# Side-chain replacements in a minibinder against a bacterial large polyvalent protein-associated domain-containing protein

Target sequence (possibly one domain of the protein): MIPYQTKSKKLSGTSYGEVMRNAFAVYDEVKKKTKRRPYIRSAYFKKDKVFFDYFREHLFQKLPKERVRRLKYFKAACELVKNSKLGPIEKIESFEKKEVLYRFSGLTAEKDLFYIQIKEDRKKRLYFMSCFPETK

Starting 94-residue minibinder: QKEKLKISKSAVKEMEKIAKGASTFEKFLFEIHIALFERAKSDKERKLIEKTLKSVGKAVKKGFKGASLEEQKKEYLKLLKEKSKVVSDEEYKQ

Here is the predicted structure of the unmutated complex.
């Protein structure tokens, strides 16, 4: 499976605050276009809305260093959701929850490999869950 | 855990400045988090910050849902100070 090549570089910053503010700017651009509840319409999911309702909560389950490492890919992740028609590299179905977890792969402008995960709930609503680099 | 988060007087002044500048409640919450987080000296303190801010945020969201942005920011800082121990900058360094 060929990863989707984005035009987005990793977010800059050497401190927690710098990276977090740069990621917040990306999120603000998404929110500005949608007014209240942030979403991106996905090319792969035929322009269905992918919401960010769970992203913050999932991210803050990680230690601060891991949050920063993951957030550097957030701009590229958003570009992937919007523009990629390439299929997921993995689907994990939960029979008990009636949910599907999709994993997609992409490359930053620097050619760094990263992944995103999108959840489809029992009502077929889509949620952006996480982004993270190839290494843990 | 019974220990209250300690907040320096200079951090309080910074948070008040953030309140004046933030145009949305989400931006306000975000900048408060950063301001306290970067002052913290340990991971234990950072965890306490996150727990405290989450508790205050839920309280304001529940109790002040229809309030103006300015009222929400003011209540947030009030509750944060009530749930914390405001100390001198010298004591905070200890």
């Amino acid at each position: 499976m060929i990863p989707y090549q984005t035009k987005s570089k990793k977010l800059s910053g050497t401190s927690y605050g710098e990276v977090m503010r740069n990621a917040f700017a990306v999120y603000d651009e998404v929110k500005k276009k949608t007014k209240r509840r942030p979403y991106i319409r996905s090319a792969y999911f035929k322009k269905d809305k992918v919401f960010f309702d769970y992203f913050r909560e999932h991210l803050f389950q990680k230690l601060p260093k891991e949050r920063v490492r993951r957030l550097k890919y957030f701009k590229a992740a958003c570009e992937l959701v919007k523009n990629s028609k390439l299929g997921p590299i993995e689907k994990i179905e939960s029979f008990e929850k009636k949910e599907v977890l999709y994993r997609f792969s992409g490359l930053t402008a620097e050619k760094d490999l990263f992944y995103i995960q999108i959840k489809e709930d029992r009502k077929k609503r889509l949620y952006f869950m996480s982004c993270f680099p190839e290494t843990k | 855990q019974k220990e209250k988060l300690k907040i320096s007087k200079s951090a309080v002044k910074e948070m008040e400045k953030i309140a004046k500048g933030a145009s949305t409640f989400e931006k306000f919450l975000f900048e408060i988090h950063i301001a306290l987080f970067e002052r913290a000296k340990s991971d234990k303190e950072r965890k306490l910050i996150e727990k405290t801010l989450k508790s205050v945020g839920k309280a304001v969201k529940k109790g002040f849902k229809g309030a103006s942005l300015e009222e929400q920011k003011k209540e947030y800082l009030k509750l944060l100070k009530e749930k914390s121990k405001v100390v001198s900058d010298e004591e905070y360094k200890q």

The site on the target was mostly helical, combining the nonpolar surfaces of Tyr16, Met20, Phe24, Phe60 and Pro64 with the positive charges of Arg21, Lys31 and Arg67. The binder met it mainly through helix 2, assisted by helix 3. All structures and binding effects were computed with a model, not measured.

## F30M

Binder Phe30, in helix 2, lay against target Met20, Arg21 and Phe24. Methionine was predicted to stabilize the complex and entered the working design. It still touched Arg21 and Phe24 but not Met20, and neighbouring binder residues also lost some packing. A flexible side chain may have fitted better, though the contacts did not explain the gain.

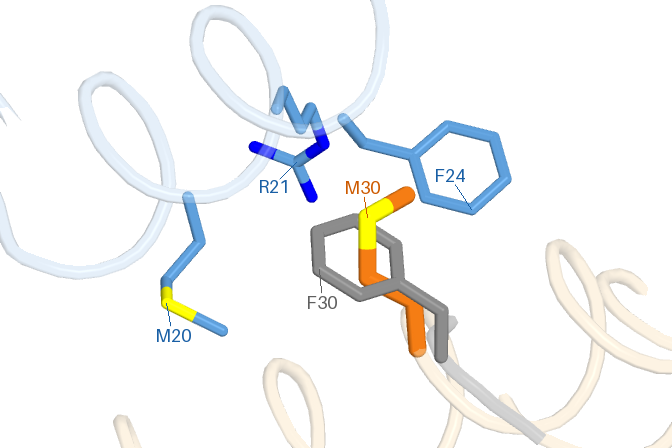
F30M with target Met20, Arg21 and Phe24, showing the old side chain in gray, the new in orange and the target in blue. These views use one predicted model apiece and draw its polar contacts as dashes; only those that persist from model to model count as bonds in the text.

## L53Q

Binder Leu53, in helix 3, had no lasting contact with the target. The glutamine variant scored above the working design and was kept. Gln53 also stayed off the interface, but binder His33 regained contact with target Phe60, suggesting an indirect effect.

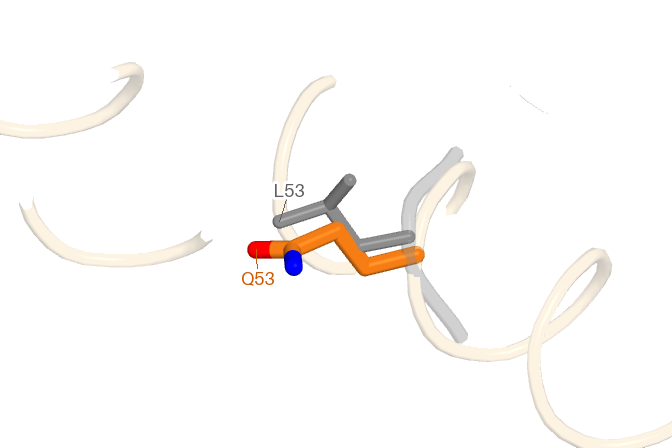
L53Q, with no target residue near enough to draw.

## R46Q

Arg46, also in binder helix 3, did not steadily engage the target. Its replacement was predicted to be neutral and was not retained. Gln46 only grazed target Pro64, apparently too lightly to matter.

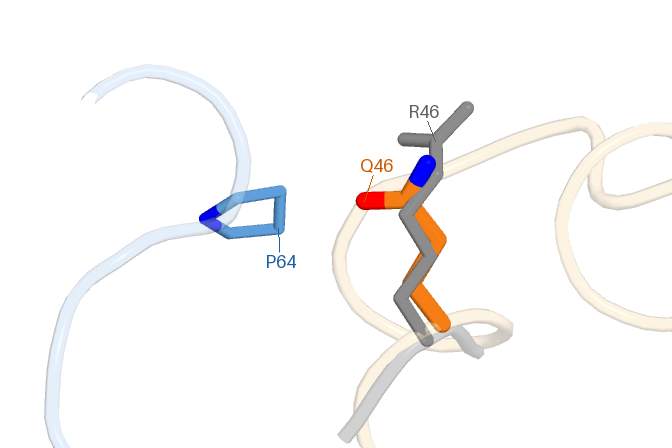
R46Q beside target Pro64.

## E38Y

Binder Glu38, in helix 2, hydrogen-bonded to the backbone of target Gly17. Tyrosine was predicted to be severely damaging. It found no stable partner, and binder Glu26 lost its hydrogen bond to target Tyr27. A carboxylate suits a backbone amide, and the bulky ring probably could not reproduce that pairing.

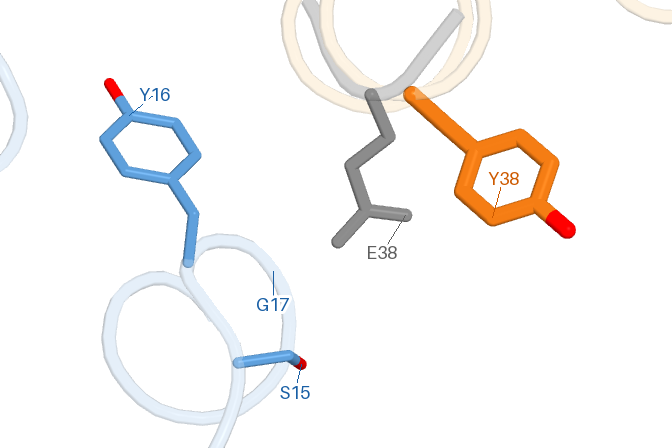
E38Y near target Ser15, Tyr16 and Gly17.

## F37I/R46Q/E50D

Binder Phe37 rested on target Tyr16 and Pro64, Arg46 had no steady partner, and Glu50 formed a salt bridge with target Arg67. The triple variant was predicted to bind more tightly and became the working design.

Ile37 and Asp50 preserved the old contacts, and Gln46 now settled against target Pro64. Binder His33 gained a hydrogen bond to target Arg67, while binder Ile34 and Asp43 reached target Tyr16 and Leu63, respectively. The hydrogen bond from binder Glu26 to target Tyr27 was lost. Shorter side chains may have allowed a closer approach, but no single replacement could be credited.

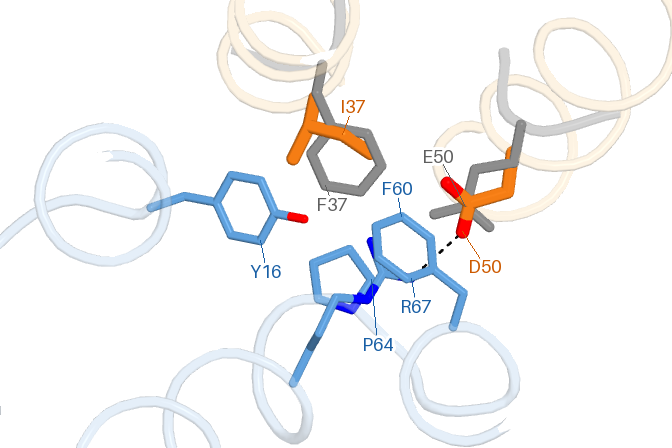
F37I and E50D with target Tyr16, Phe60, Pro64 and Arg67.

## E26Y/E38H

Binder Glu26 touched target Phe24 and paired with target Lys31, while Glu38 held the target's Gly17 backbone. By the model, this variant was far less likely to bind, and it could not be placed reliably. Removing both carboxylates probably cost two polar anchors, although their contributions were not separated.

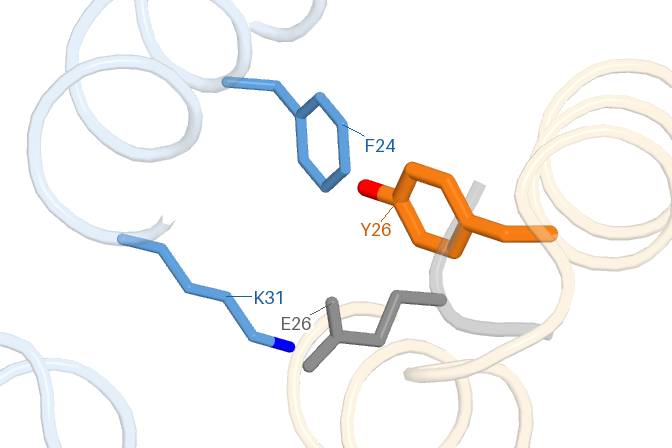
E26Y laid onto the earlier pose, with target Phe24 and Lys31.

## E31F

Glu31, in binder helix 2, formed a salt bridge with target Arg21. Phenylalanine scored far below the working design and left the binding mode uncertain. An uncharged ring was presumably a poor substitute for the ion pair.

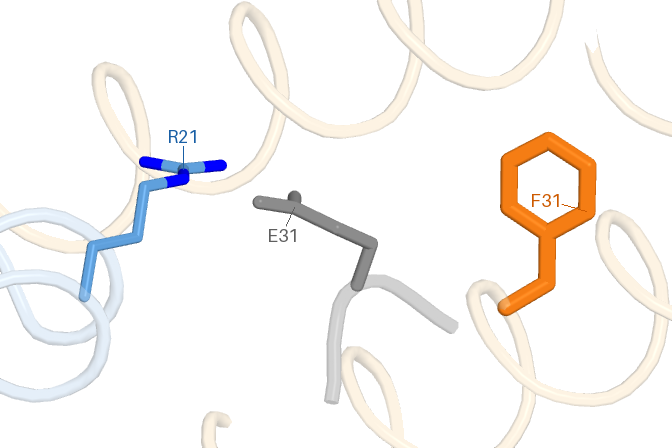
E31F overlaid on the earlier pose beside target Arg21.

## H33N

Binder His33 hydrogen-bonded to target Tyr16 and Arg67 and leaned on Tyr16 and Phe60. Asparagine was predicted to destabilize the complex greatly, and no dependable arrangement emerged. In this setting, the smaller amide may have been unable to span the same partners.

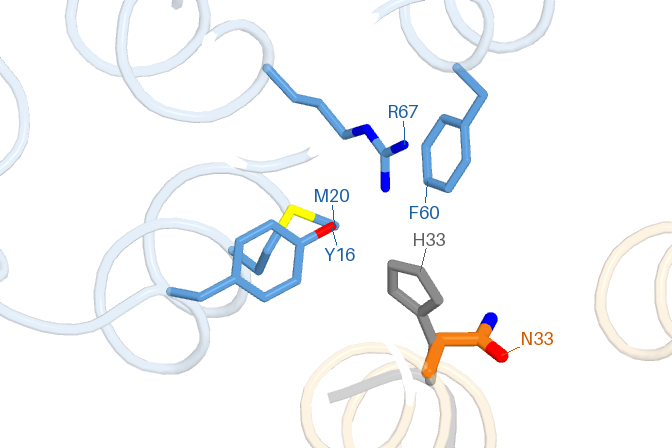
H33N on the earlier pose, with target Tyr16, Met20, Phe60 and Arg67.

## E38S

This step put serine in place of binder Glu38, the partner of target Gly17. The variant was predicted to bind much more weakly. Ser38 made no lasting contact, and binder Ile34 lost target Tyr16. Since both small and large replacements fared badly, the missing backbone bond was a likelier cause than crowding.

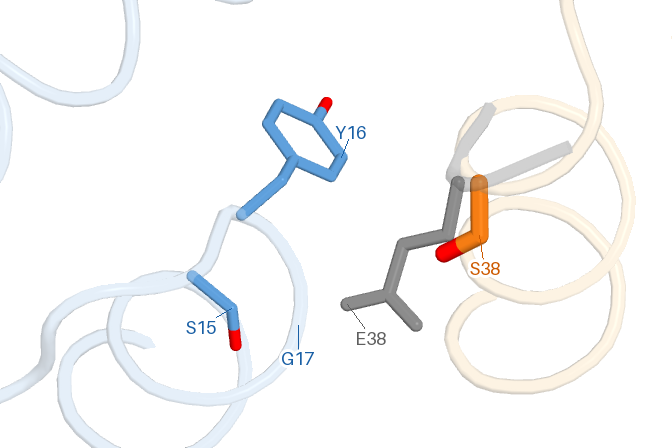
E38S near target Ser15, Tyr16 and Gly17.

## I37M

Binder Ile37 sat against target Tyr16 and Pro64. Methionine scored below the working design and was dropped. It touched the same pair, but binder Ile34 and Asp43 lost target Tyr16 and Leu63, respectively. The longer chain may have held the surfaces apart.

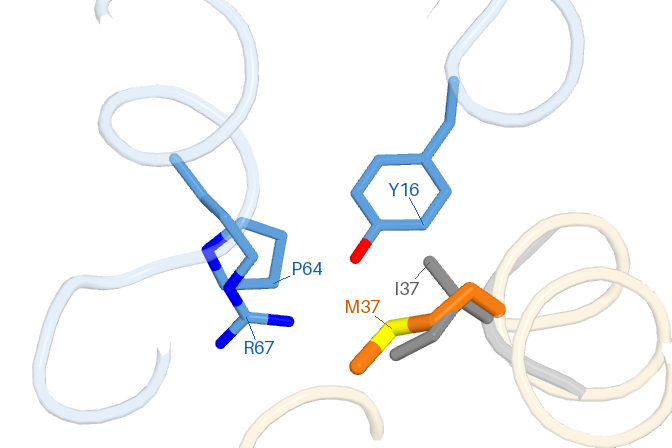
I37M with target Tyr16, Pro64 and Arg67.

## E38R/K47D/D50L

Binder Glu38, Lys47 and Asp50 engaged target Gly17, Leu63 and Arg67, respectively. Replacing all three was predicted to be highly damaging, with no reliable placement. Losing the backbone bond and the salt bridge was a plausible cause, but individual effects were unresolved.

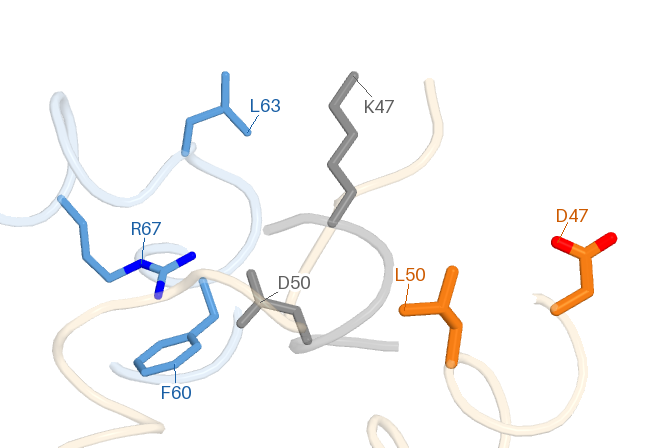
D50L and K47D on the earlier pose, with target Phe60, Leu63 and Arg67.

## I34D

Binder Ile34 nestled among target Tyr16, Gly17, Met20 and Arg21. With aspartate, the model found binding far less likely and gave no trustworthy orientation. Burying a charge in this largely nonpolar patch was probably costly, despite the nearby arginine.

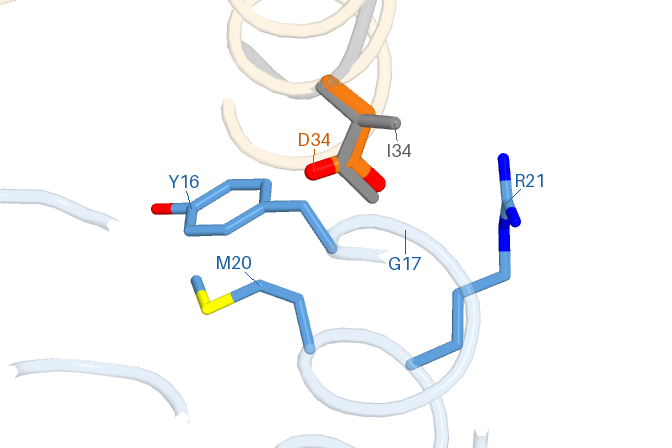
I34D on the earlier pose, with target Tyr16, Gly17, Met20 and Arg21.

## S55E

Ser55, in binder helix 3, lay clear of the target. Glutamate scored about level with the working design and was not adopted. It too made no steady contact, consistent with a position outside the interface.

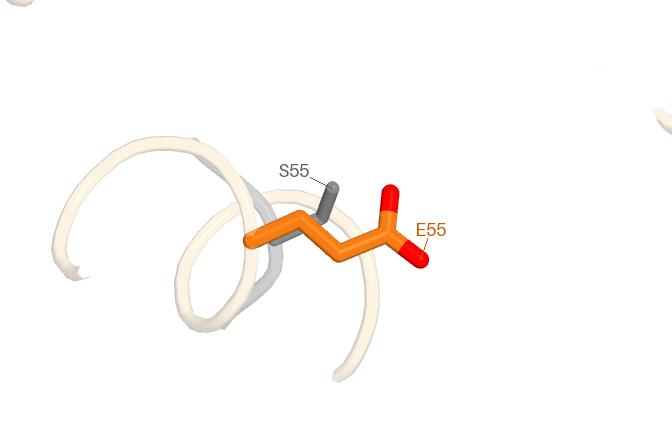
S55E, with no target residue within drawing range.

## E31R/H33D/Q46E

Binder Glu31 paired with target Arg21, His33 contacted target Tyr16, Phe60 and Arg67, and Gln46 touched target Pro64. The combination was predicted to destabilize the complex sharply, leaving its geometry uncertain. Repulsion between binder Arg31 and target Arg21 may have contributed, as may the loss of the histidine.

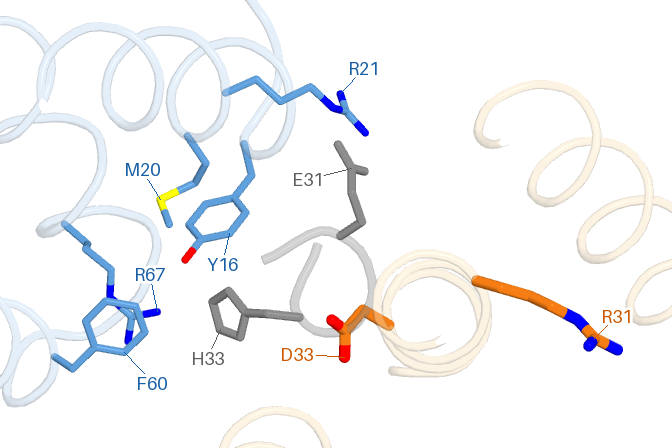
H33D and E31R on the earlier pose, with target Tyr16, Met20, Arg21, Phe60 and Arg67.

## H33N/A35V

Binder His33 bridged target Tyr16, Phe60 and Arg67, whereas Ala35, also in helix 2, had no steady target contact. The double replacement was predicted to be advantageous and was carried forward.

Asn33 kept only the hydrogen bond to target Tyr16, Val35 stayed off the target, and binder Met30 gained target Met20. Because H33N alone had scored far lower in the same background, the difference traced to Val35. It may have adjusted packing within the binder, but A35V was never tested alone.

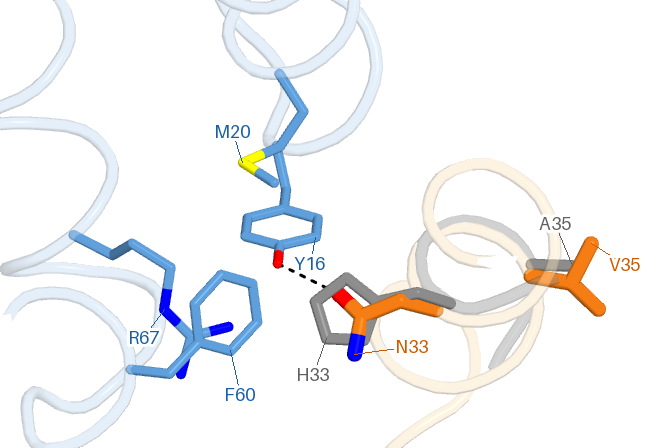
H33N/A35V with target Tyr16, Met20, Phe60 and Arg67.

## M30Q/I34M/E38Y

Binder Met30 and Ile34 covered the patch around target Met20 and Arg21, and Glu38 bonded to target Gly17. This variant scored far below the working design and could not be positioned with confidence. E38Y had been damaging alone and might have sufficed, so the other replacements could not be judged.

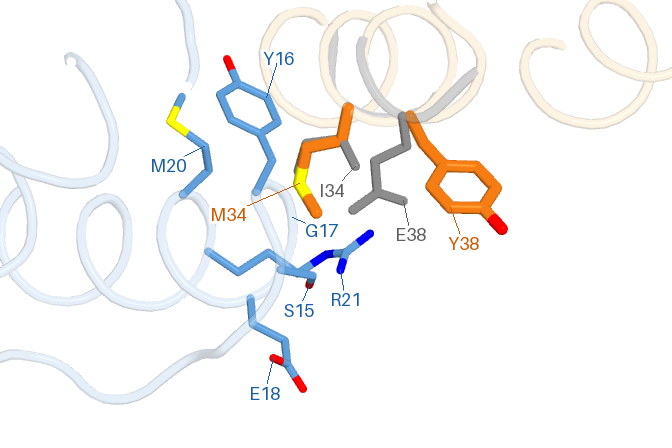
I34M and E38Y on the earlier pose, with target Ser15 through Glu18, Met20 and Arg21.

## K47I

Lys47, in binder helix 3, lay against target Leu63. Isoleucine was predicted to be tolerated without benefit, and lysine stayed. The contact persisted, suggesting that either side chain supplied enough nonpolar surface.

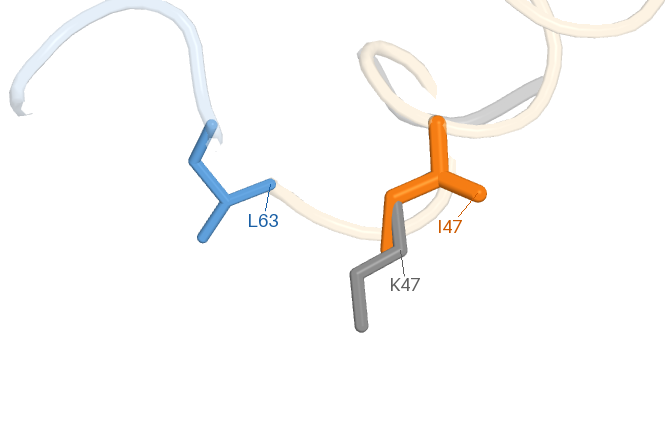
K47I beside target Leu63.

## M30F

Binder Met30 contacted target Met20, Arg21 and Phe24. With phenylalanine restored, the design was predicted to bind more weakly, so methionine remained. The ring reached the same residues, and binder Glu38 gained packing against target Tyr16. The contacts thus did not explain the decline, although it agreed with the first step.

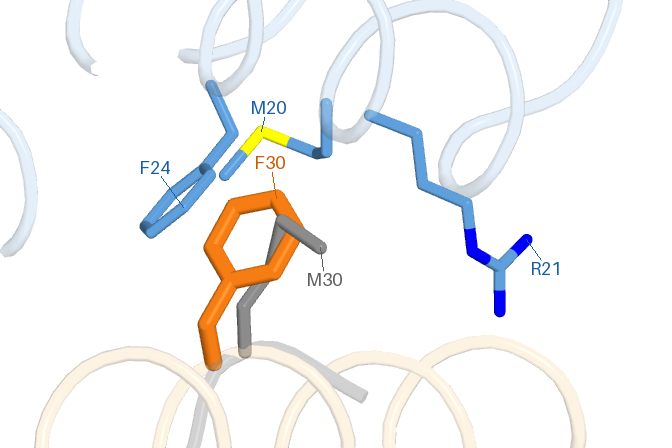
M30F with target Met20, Arg21 and Phe24.

## F30M/H33N/A35V/F37I/R46Q/E50D/L53Q

The best design carried these replacements, scored far above the start and had a confidently modelled interface.

Final sequence: QKEKLKISKSAVKEMEKIAKGASTFEKFLMEINIVLIERAKSDKEQKLIDKTQKSVGKAVKKGFKGASLEEQKKEYLKLLKEKSKVVSDEEYKQ

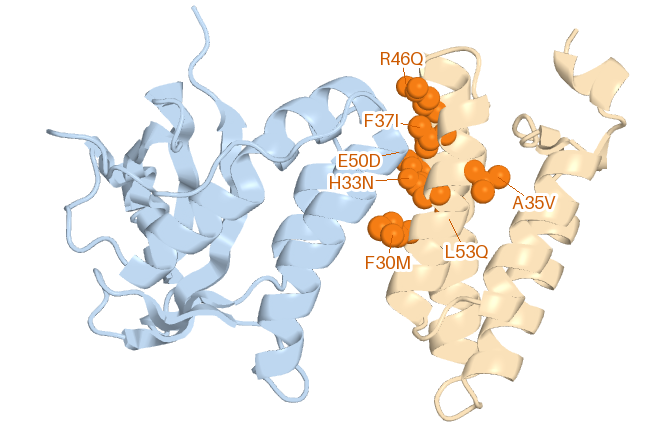
The final complex, with the target pale blue, the binder pale orange and the changed side chains as orange spheres.

The predictions favored an aliphatic face on binder helix 2: flexible Met30 against target Met20 and Phe24, Ile34 in the central patch, and compact Ile37 against target Tyr16 and Pro64. Around it they favored acidic side chains, with binder Glu31 facing target Arg21 and Glu38 reaching the target's Gly17 backbone. Binder Glu26 and Asp50 paired with target Lys31 and Arg67, though neither position was varied alone. Binder position 33 suited a hydrogen-bonding partner for target Tyr16, either histidine or asparagine accompanied by Val35. Helix 3 added packing around target Leu63 and Pro64, and benefited from Gln53 outside the interface.

The predictions argued against a charge at binder position 34, removal of the carboxylates at 31 or 38, phenylalanine at 30, methionine at 37, and Asn33 without Val35.